The target is a catalase-related domain-containing protein from Xanthobacter autotrophicus, possibly a single domain of it.

Target sequence: MSASDAERYNHRIGNDDFSQPRALFELFDAGQRARLYANLAAGMYGIPQEIADRQIALFTQVHPEYGAGVRAALEHETRQKAAETAQQQKMPGGPVAAE

Starting nanobody, numbered sequentially along its chain: QVQLQESGGGLVQPGGSLRLSCAASGTTISSHTMGWYRQAPGKERELVASILSAGTAYYAESVEGRFTISRDNVKNTLYLQMNSLKPEDTAMYYCRDYNTDSWGQGTQVTVSS

Folding the sequences together gives this model.
């Protein structure tokens, strides 16, 4: 289910089919790209790290800035959500936070 | 090969300021996504700030409003301006280039009275 699914996904879009998504990505301006990364990060939040890494590798094959941008946005989203959860869990009478 | 070299760390009193630099060689960082991380003793390395290729920046909540990430494309150097420093900002600070998956060796920041 894990690694072979990522390979089959790549195979289904073809060996050099990254050129169409790359051309579309290259048409986006800075604001469109930042919004794209934020949307992808929100949708990827909470998935297992190995799944996230494989998805980001695919985006990197589309364009290096795409993969790098998504990774930065995902790490930011993940840190922000963890801080919010830790704040809620440290309320009086709540569960003890892990060290 | 890609090399990132941090500098600008040091000892500073609470409320003080420092500017960290990360000089890149072997790559041009002008269109790269870059980041600053920190690691205090006994803690996990954590993201502090990152800057996307087009200049959009992300900040950890704990540093928002106090730290500013930027870059100088002529000098091929990433910066972290750190103002209103607190003892909890004490850590080894690392530069990262997300595009090349490269890390610097770190520069120590110590905030102590």
């Amino acid at each position: 289910m894990s690694a072979s699914d990522a390979e089959r996904y790549n195979h289904r879009i073809g060996n050099d089919d990254f050129s169409q998504p790359r051309a579309l990505f290259e048409l986006f301006d800075a604001g469109q790209r930042a919004r794209l990364y934020a949307n992808l990060a929100a949708g990827m939040y909470g998935i297992p790290q190995e799944i996230a890494d494989r998805q980001i590798a695919l985006f990197t094959q589309v364009h290096p800035e795409y993969g790098a941008g998504v990774r930065a946005a995902l790490e930011h989203e993940t840190r922000q959500k963890a801080a919010e959860t830790a704040q809620q869990q440290k309320m009086p009478g709540g569960p003890v936070a892990a060290e | 090969q890609v090399q990132l070299q941090e500098s600008g760390g040091g000892l500073v009193q609470p409320g003080g300021s420092l500017r960290l630099s990360c000089a890149a060689s072997g790559t041009t960082i002008s269109s790269h996504t870059m980041g600053w991380y920190r690691q205090a003793p006994g803690k996990e390395r954590e993201l502090v700030a990152s800057i996307l290729s087009a200049g959009t920046a992300y900040y950890a909540e704990s540093v928002e409003g106090r730290f500013t990430i930027s870059r100088d494309n002529v000098k091929n150097t990433l910066y972290l301006q750190m103002n209103s420093l607190k003892p909890e900002d004490t850590a080894m600070y690392y530069c990262r280039d997300y595009n090349t998956d490269s890390w610097g060796q770190g520069t120590q920041v110590t905030v102590s009275s």

Every structure and binding outcome described here is a computational prediction, not a measurement.

## Round 1: S53H and T56W

Judged against the starting nanobody, the S53H/T56W variant's predicted hold on the target is far looser. In the binder's CDR2, S53 hydrogen-bonds to target E65, and T56 rests against target A34. The variant has no reliable pose, and either new ring may be too bulky. The starting sequence remains the working design.

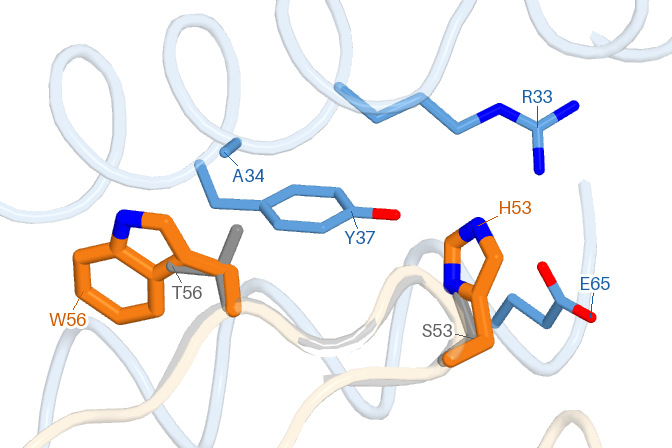
S53H and T56W laid onto the earlier pose near target R33, A34, Y37 and E65, with old side chains gray, new ones orange and target residues blue. Only one of the repeated predictions is pictured each time, with dashes for its possible hydrogen bonds; only those that persist from model to model count as bonds in the text.

## Round 2: Y59R and Y98D

With Y59R and Y98D in place, the binder is expected to bind much worse. Y59 in CDR2 only grazes target H76, whereas Y98 in CDR3 lies against target A68, R71 and A72 and hydrogen-bonds to E75. No dependable pose emerges. Replacing that ring with an acid near E75 is the likelier cause, though the pairing leaves this open.

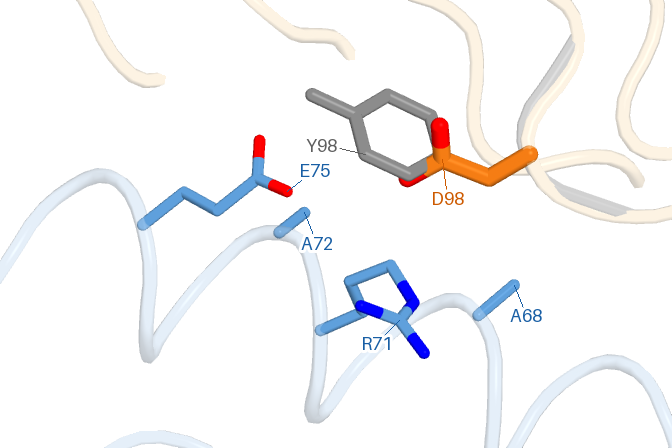
Y98D laid onto the earlier pose beside target A68, R71, A72 and E75.

## Round 3: R96N

For R96N, the predicted verdict is an impaired binder. R96 in CDR3 forms a salt bridge with target E75 while sitting near the like-charged target R71. With the short, neutral asparagine, the pose becomes uncertain, suggesting that the bridge is worth more than the repulsion costs.

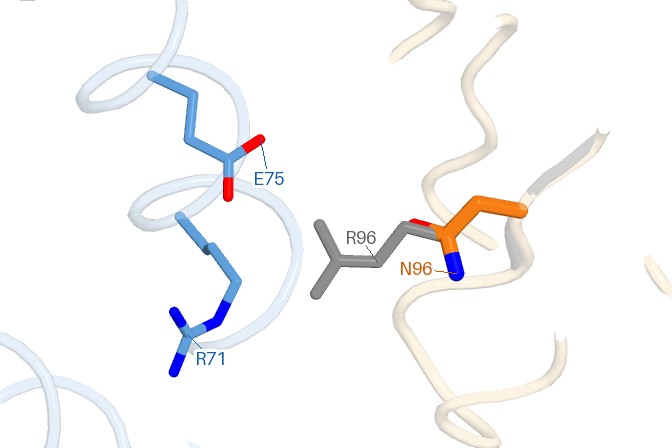
R96N laid onto the earlier pose beside target R71 and E75.

## Round 4: T33M

In the model, the T33M variant looks like a far worse binder than the working design. T33 in CDR1 packs against target A68, and the variant cannot be placed reliably. An alanine lets its partner approach the helix closely, probably leaving too little room for methionine.

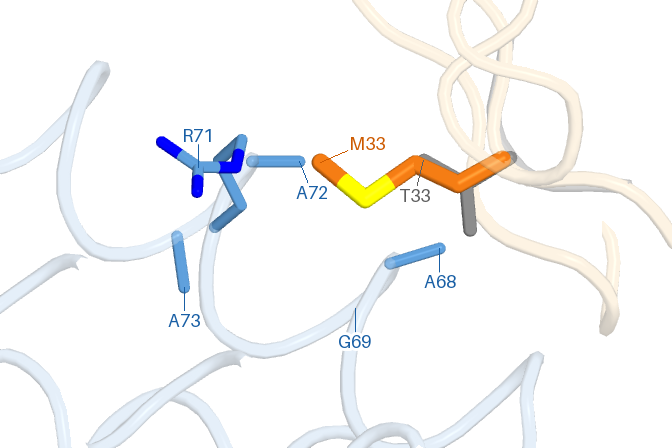
T33M laid onto the earlier pose near target A68, G69, R71, A72 and A73.

## Round 5: S31N and L52I

For binding to the target, S31N with L52I is predicted to be detrimental. S31 in CDR1 merely brushes target E65, while L52 in CDR2 makes nonpolar contact with target A34 and Y37. The variant's placement is uncertain. Isoleucine branches closer to the backbone and may fit less well, but either mutation could be responsible.

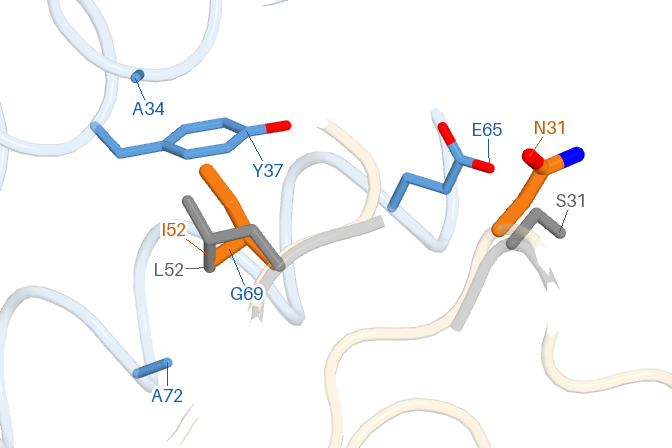
S31N and L52I with target A34, Y37, E65, G69 and A72.

## Round 6: S53R

S53R pushes predicted binding sharply downward. Arginine could in principle pair with target E65, the serine's hydrogen-bond partner, yet no convincing pose results. The site appears to need a short hydroxyl-bearing side chain more than an opposite charge.

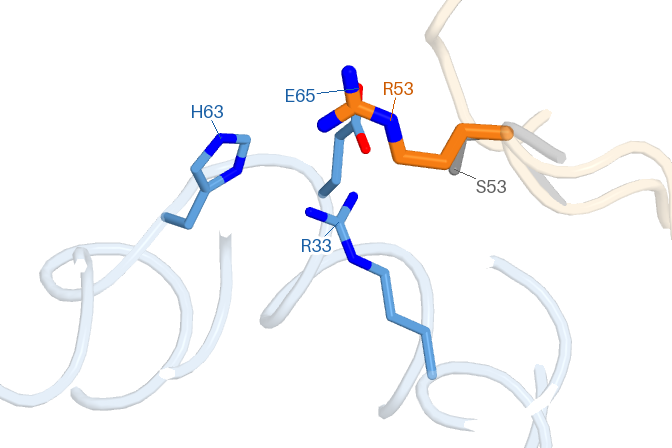
S53R laid onto the earlier pose near target R33, H63 and E65.

## Round 7: Y98R

Judged against the working design, the Y98R variant's modelled grip is far looser. The tyrosine's contacts with target A68, R71, A72 and E75 give way to an unresolved pose. Arginine might complement E75, but it brings positive charge toward R71 and lacks the ring that covers the alanines.

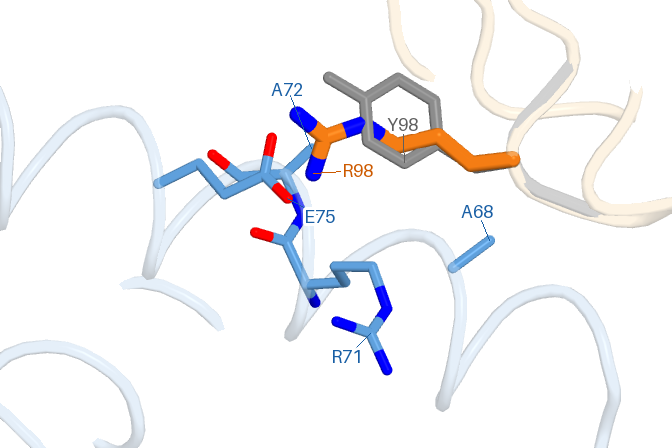
Y98R laid onto the earlier pose beside target A68, R71, A72 and E75.

## Round 8: T100S

With T100S, the binder is expected to bind about the same. Neither residue at this CDR3 position touches the target consistently, so losing a methyl group plausibly matters little. The mutation is not kept.

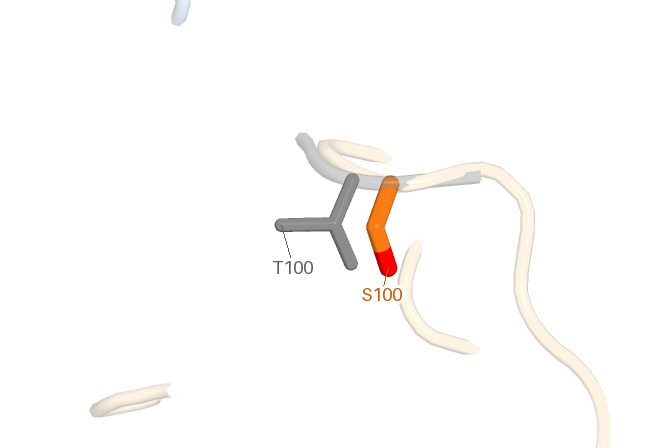
T100S, with no target residue close enough to draw.

## Round 9: Y58E and Y59R

For Y58E with Y59R, the computed verdict is a roughly equivalent binder. Y58 in CDR2 lies across target A72, A73 and H76. The variant adopts a different pose, in which E58 forms a salt bridge with target R71 and R59 makes no lasting contact. The new arrangement may offset the lost packing, so the tie does not show that glutamate suits the original site. Neither mutation is kept.

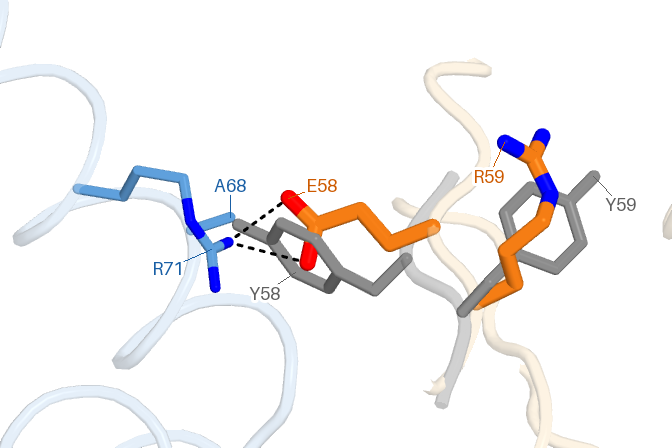
Y58E and Y59R near target A68 and R71, with the old binder laid onto the new pose.

## Round 10: S53M

The S53M variant is modelled as a worse binder than the working design. Methionine cannot reproduce the serine's hydrogen bond to target E65, and the pose is poorly defined. As with arginine, extra length seems a poor exchange for the hydroxyl.

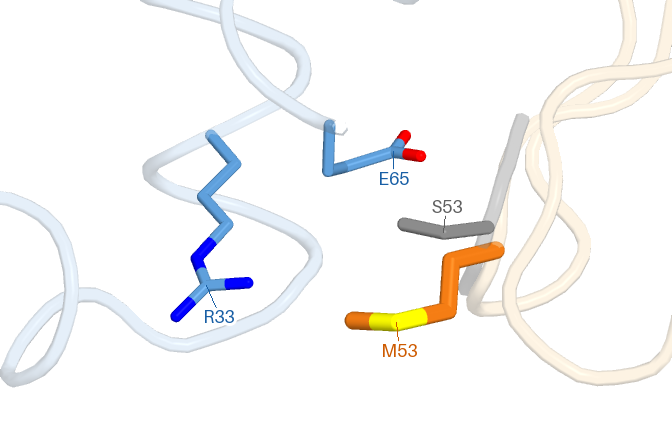
S53M beside target R33 and E65.

## Round 11: H32Y and T100R

Together, H32Y and T100R are predicted to be detrimental to binding. Neither H32 in CDR1 nor T100 in CDR3 has a steady partner on the target, yet the variant lacks a reliable pose. The contacts do not explain the loss.

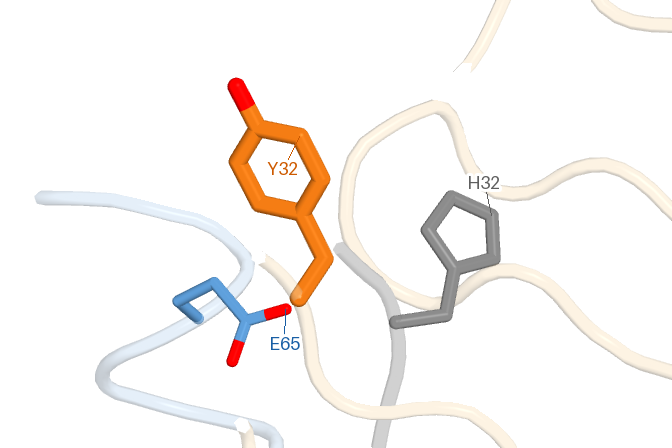
H32Y near target E65.

## Round 12: S53R and T56M

S53R with T56M drives computed binding steeply downward. The original residues meet target E65 and A34, respectively, and the variant finds no trustworthy placement. S53R alone already causes a large predicted loss, so little can be inferred about methionine at 56.

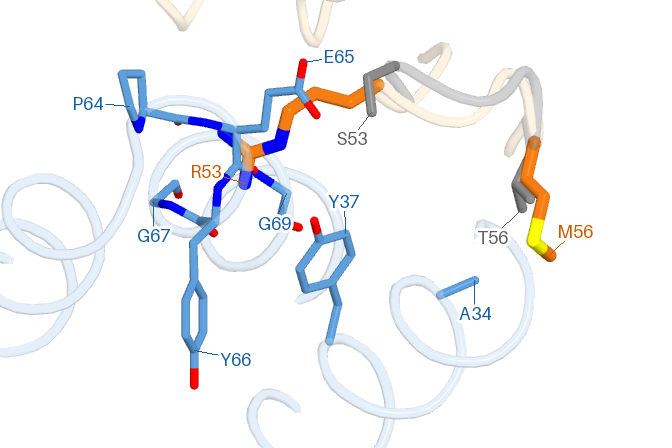
S53R and T56M laid onto the earlier pose near target A34, Y37, P64 and E65.

## Round 13: L52M and S53D

Compared with the working design, the L52M/S53D variant's predicted hold is much looser, and its pose is uncertain. Methionine replaces a branched side chain packed against target A34 and Y37, while aspartate puts negative charge where serine bonds to target E65. Repulsion is plausible, but the two effects cannot be separated.

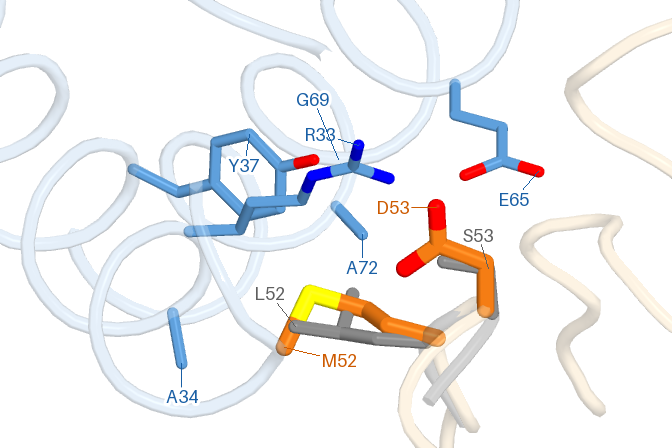
L52M and S53D laid onto the earlier pose near target R33, A34, Y37 and E65.

## Round 14: Y58W and Y59F

With Y58W and Y59F in place, the binder is expected to bind far better. W58 packs against the same target residues as the tyrosine, A72, A73 and H76, and F59 still only skims H76. The broader indole may cover the small alanines more fully, although neither mutation is tested alone. Both enter the working design.

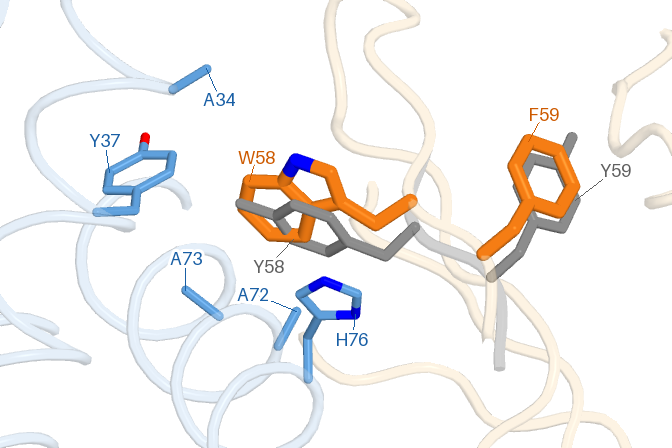
Y58W and Y59F with target A34, Y37, A72, A73 and H76.

## Round 15: L52T and Y98N

For L52T with Y98N, the predicted verdict is a severely impaired binder. L52 covers target A34 and Y37, and Y98 covers target A68, R71 and A72. With smaller, polar residues at both sites, no clear pose remains, probably because too much packing surface is removed.

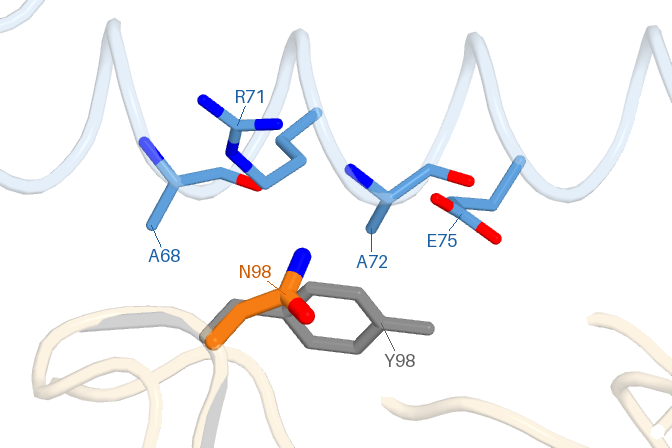
Y98N laid onto the earlier pose beside target A68, R71, A72 and E75.

## Round 16: L52H and N99S

In the model, the L52H/N99S variant looks like a much worse binder than the working design and cannot be positioned reliably. N99 in CDR3 only brushes target P64 and A68. The likelier cause is a polar ring replacing leucine against target A34 and Y37, though no variant changes L52 alone.

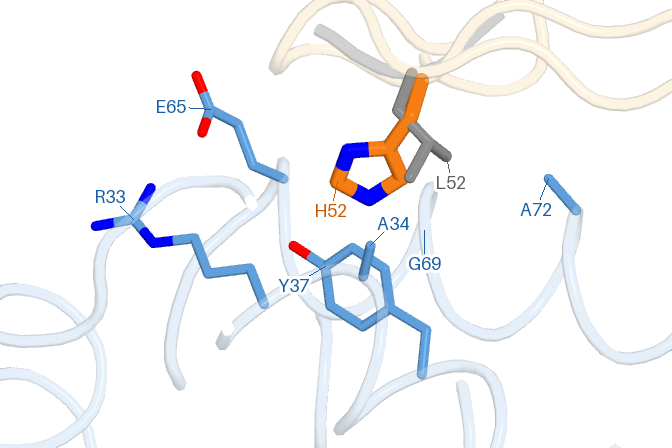
L52H laid onto the earlier pose near target R33, A34, Y37 and E65.

## Round 17: S31D and F59W

For target binding, S31D with F59W is computed to be detrimental. D31 loses the serine's glancing contact with target E65, while W59 grazes target H76 just as phenylalanine does. An acid near E65 may be unfavorable, but such small contact changes do not settle the cause.

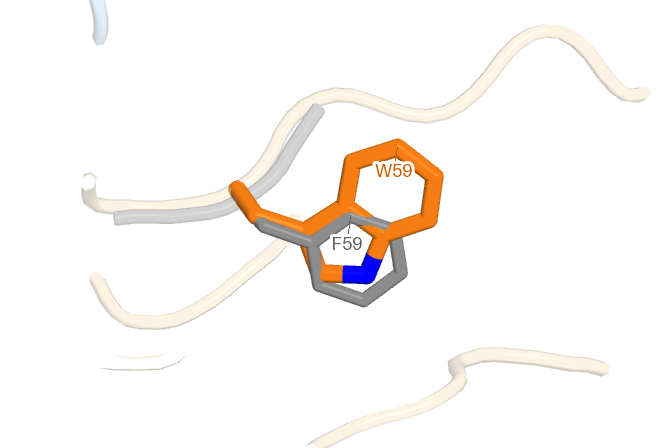
F59W, with no target residue close enough to draw.

## Round 18: W58S

W58S pushes predicted binding far downward. The indole's packing against target A72, A73 and H76 gives way to an uncertain pose. Serine presumably cannot span that surface, and this single mutation supports W58 as a major part of the interface.

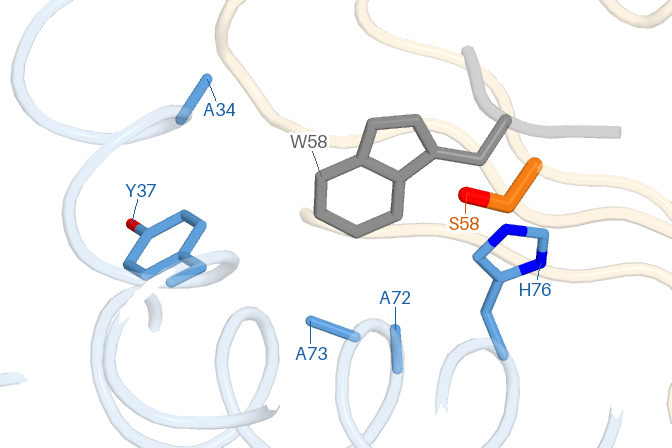
W58S with target A34, Y37, A72, A73 and H76.

## Round 19: S50T

Judged against the working design, the S50T variant's predicted hold on the target is firmer. S50 in CDR2 has no steady contact, whereas T50 lightly touches target A72, and the binder's W58 stops packing on that alanine. The added methyl may fill a small gap, though the contacts explain the gain only in part. S50T is kept.

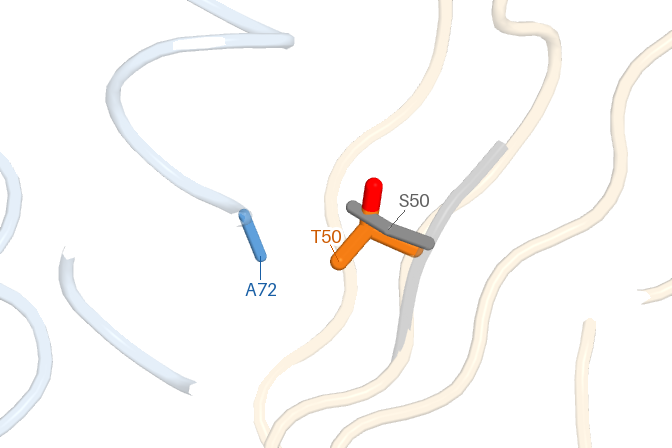
S50T beside target A72.

## What the predictions favor

The best design carries S50T, Y58W and Y59F. It is predicted to bind far better than the starting nanobody, and its modelled interface is moderately confident.

Final sequence: QVQLQESGGGLVQPGGSLRLSCAASGTTISSHTMGWYRQAPGKERELVATILSAGTAWFAESVEGRFTISRDNVKNTLYLQMNSLKPEDTAMYYCRDYNTDSWGQGTQVTVSS

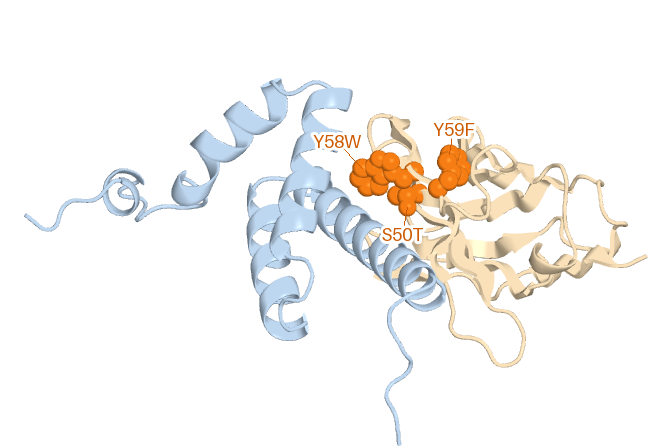
The whole final complex, with the target pale blue, the binder pale orange and side chains that differ from the start as orange spheres.

The predictions favor broad rings over this target's alanine-rich helical surface. In the final model, the binder's W58 covers target A34, A73 and H76, and its Y98 covers target A68, R71 and A72. Leucine remains the preferred residue at binder position 52, against target A34 and Y37, although every alternative comes paired with another mutation.

Close approaches appear to need compact side chains: the binder's T33 at target A68, T50 at target A72, T56 at target A34, and S53 offering its hydroxyl to target E65. The binder's R96 supplies a salt bridge to target E75. Untested framework contacts add to the modelled interface, with binder Y37 and L47 meeting target E75, and binder E46 and S62 engaging target R79.

The predictions argue against lengthening binder positions 33 and 53, shrinking W58 to serine, removing the charge at 96, or replacing the ring at 98 with a charged or small polar group. A nearby opposite charge on the target does not by itself justify an arginine; at these sites, fit appears to come first.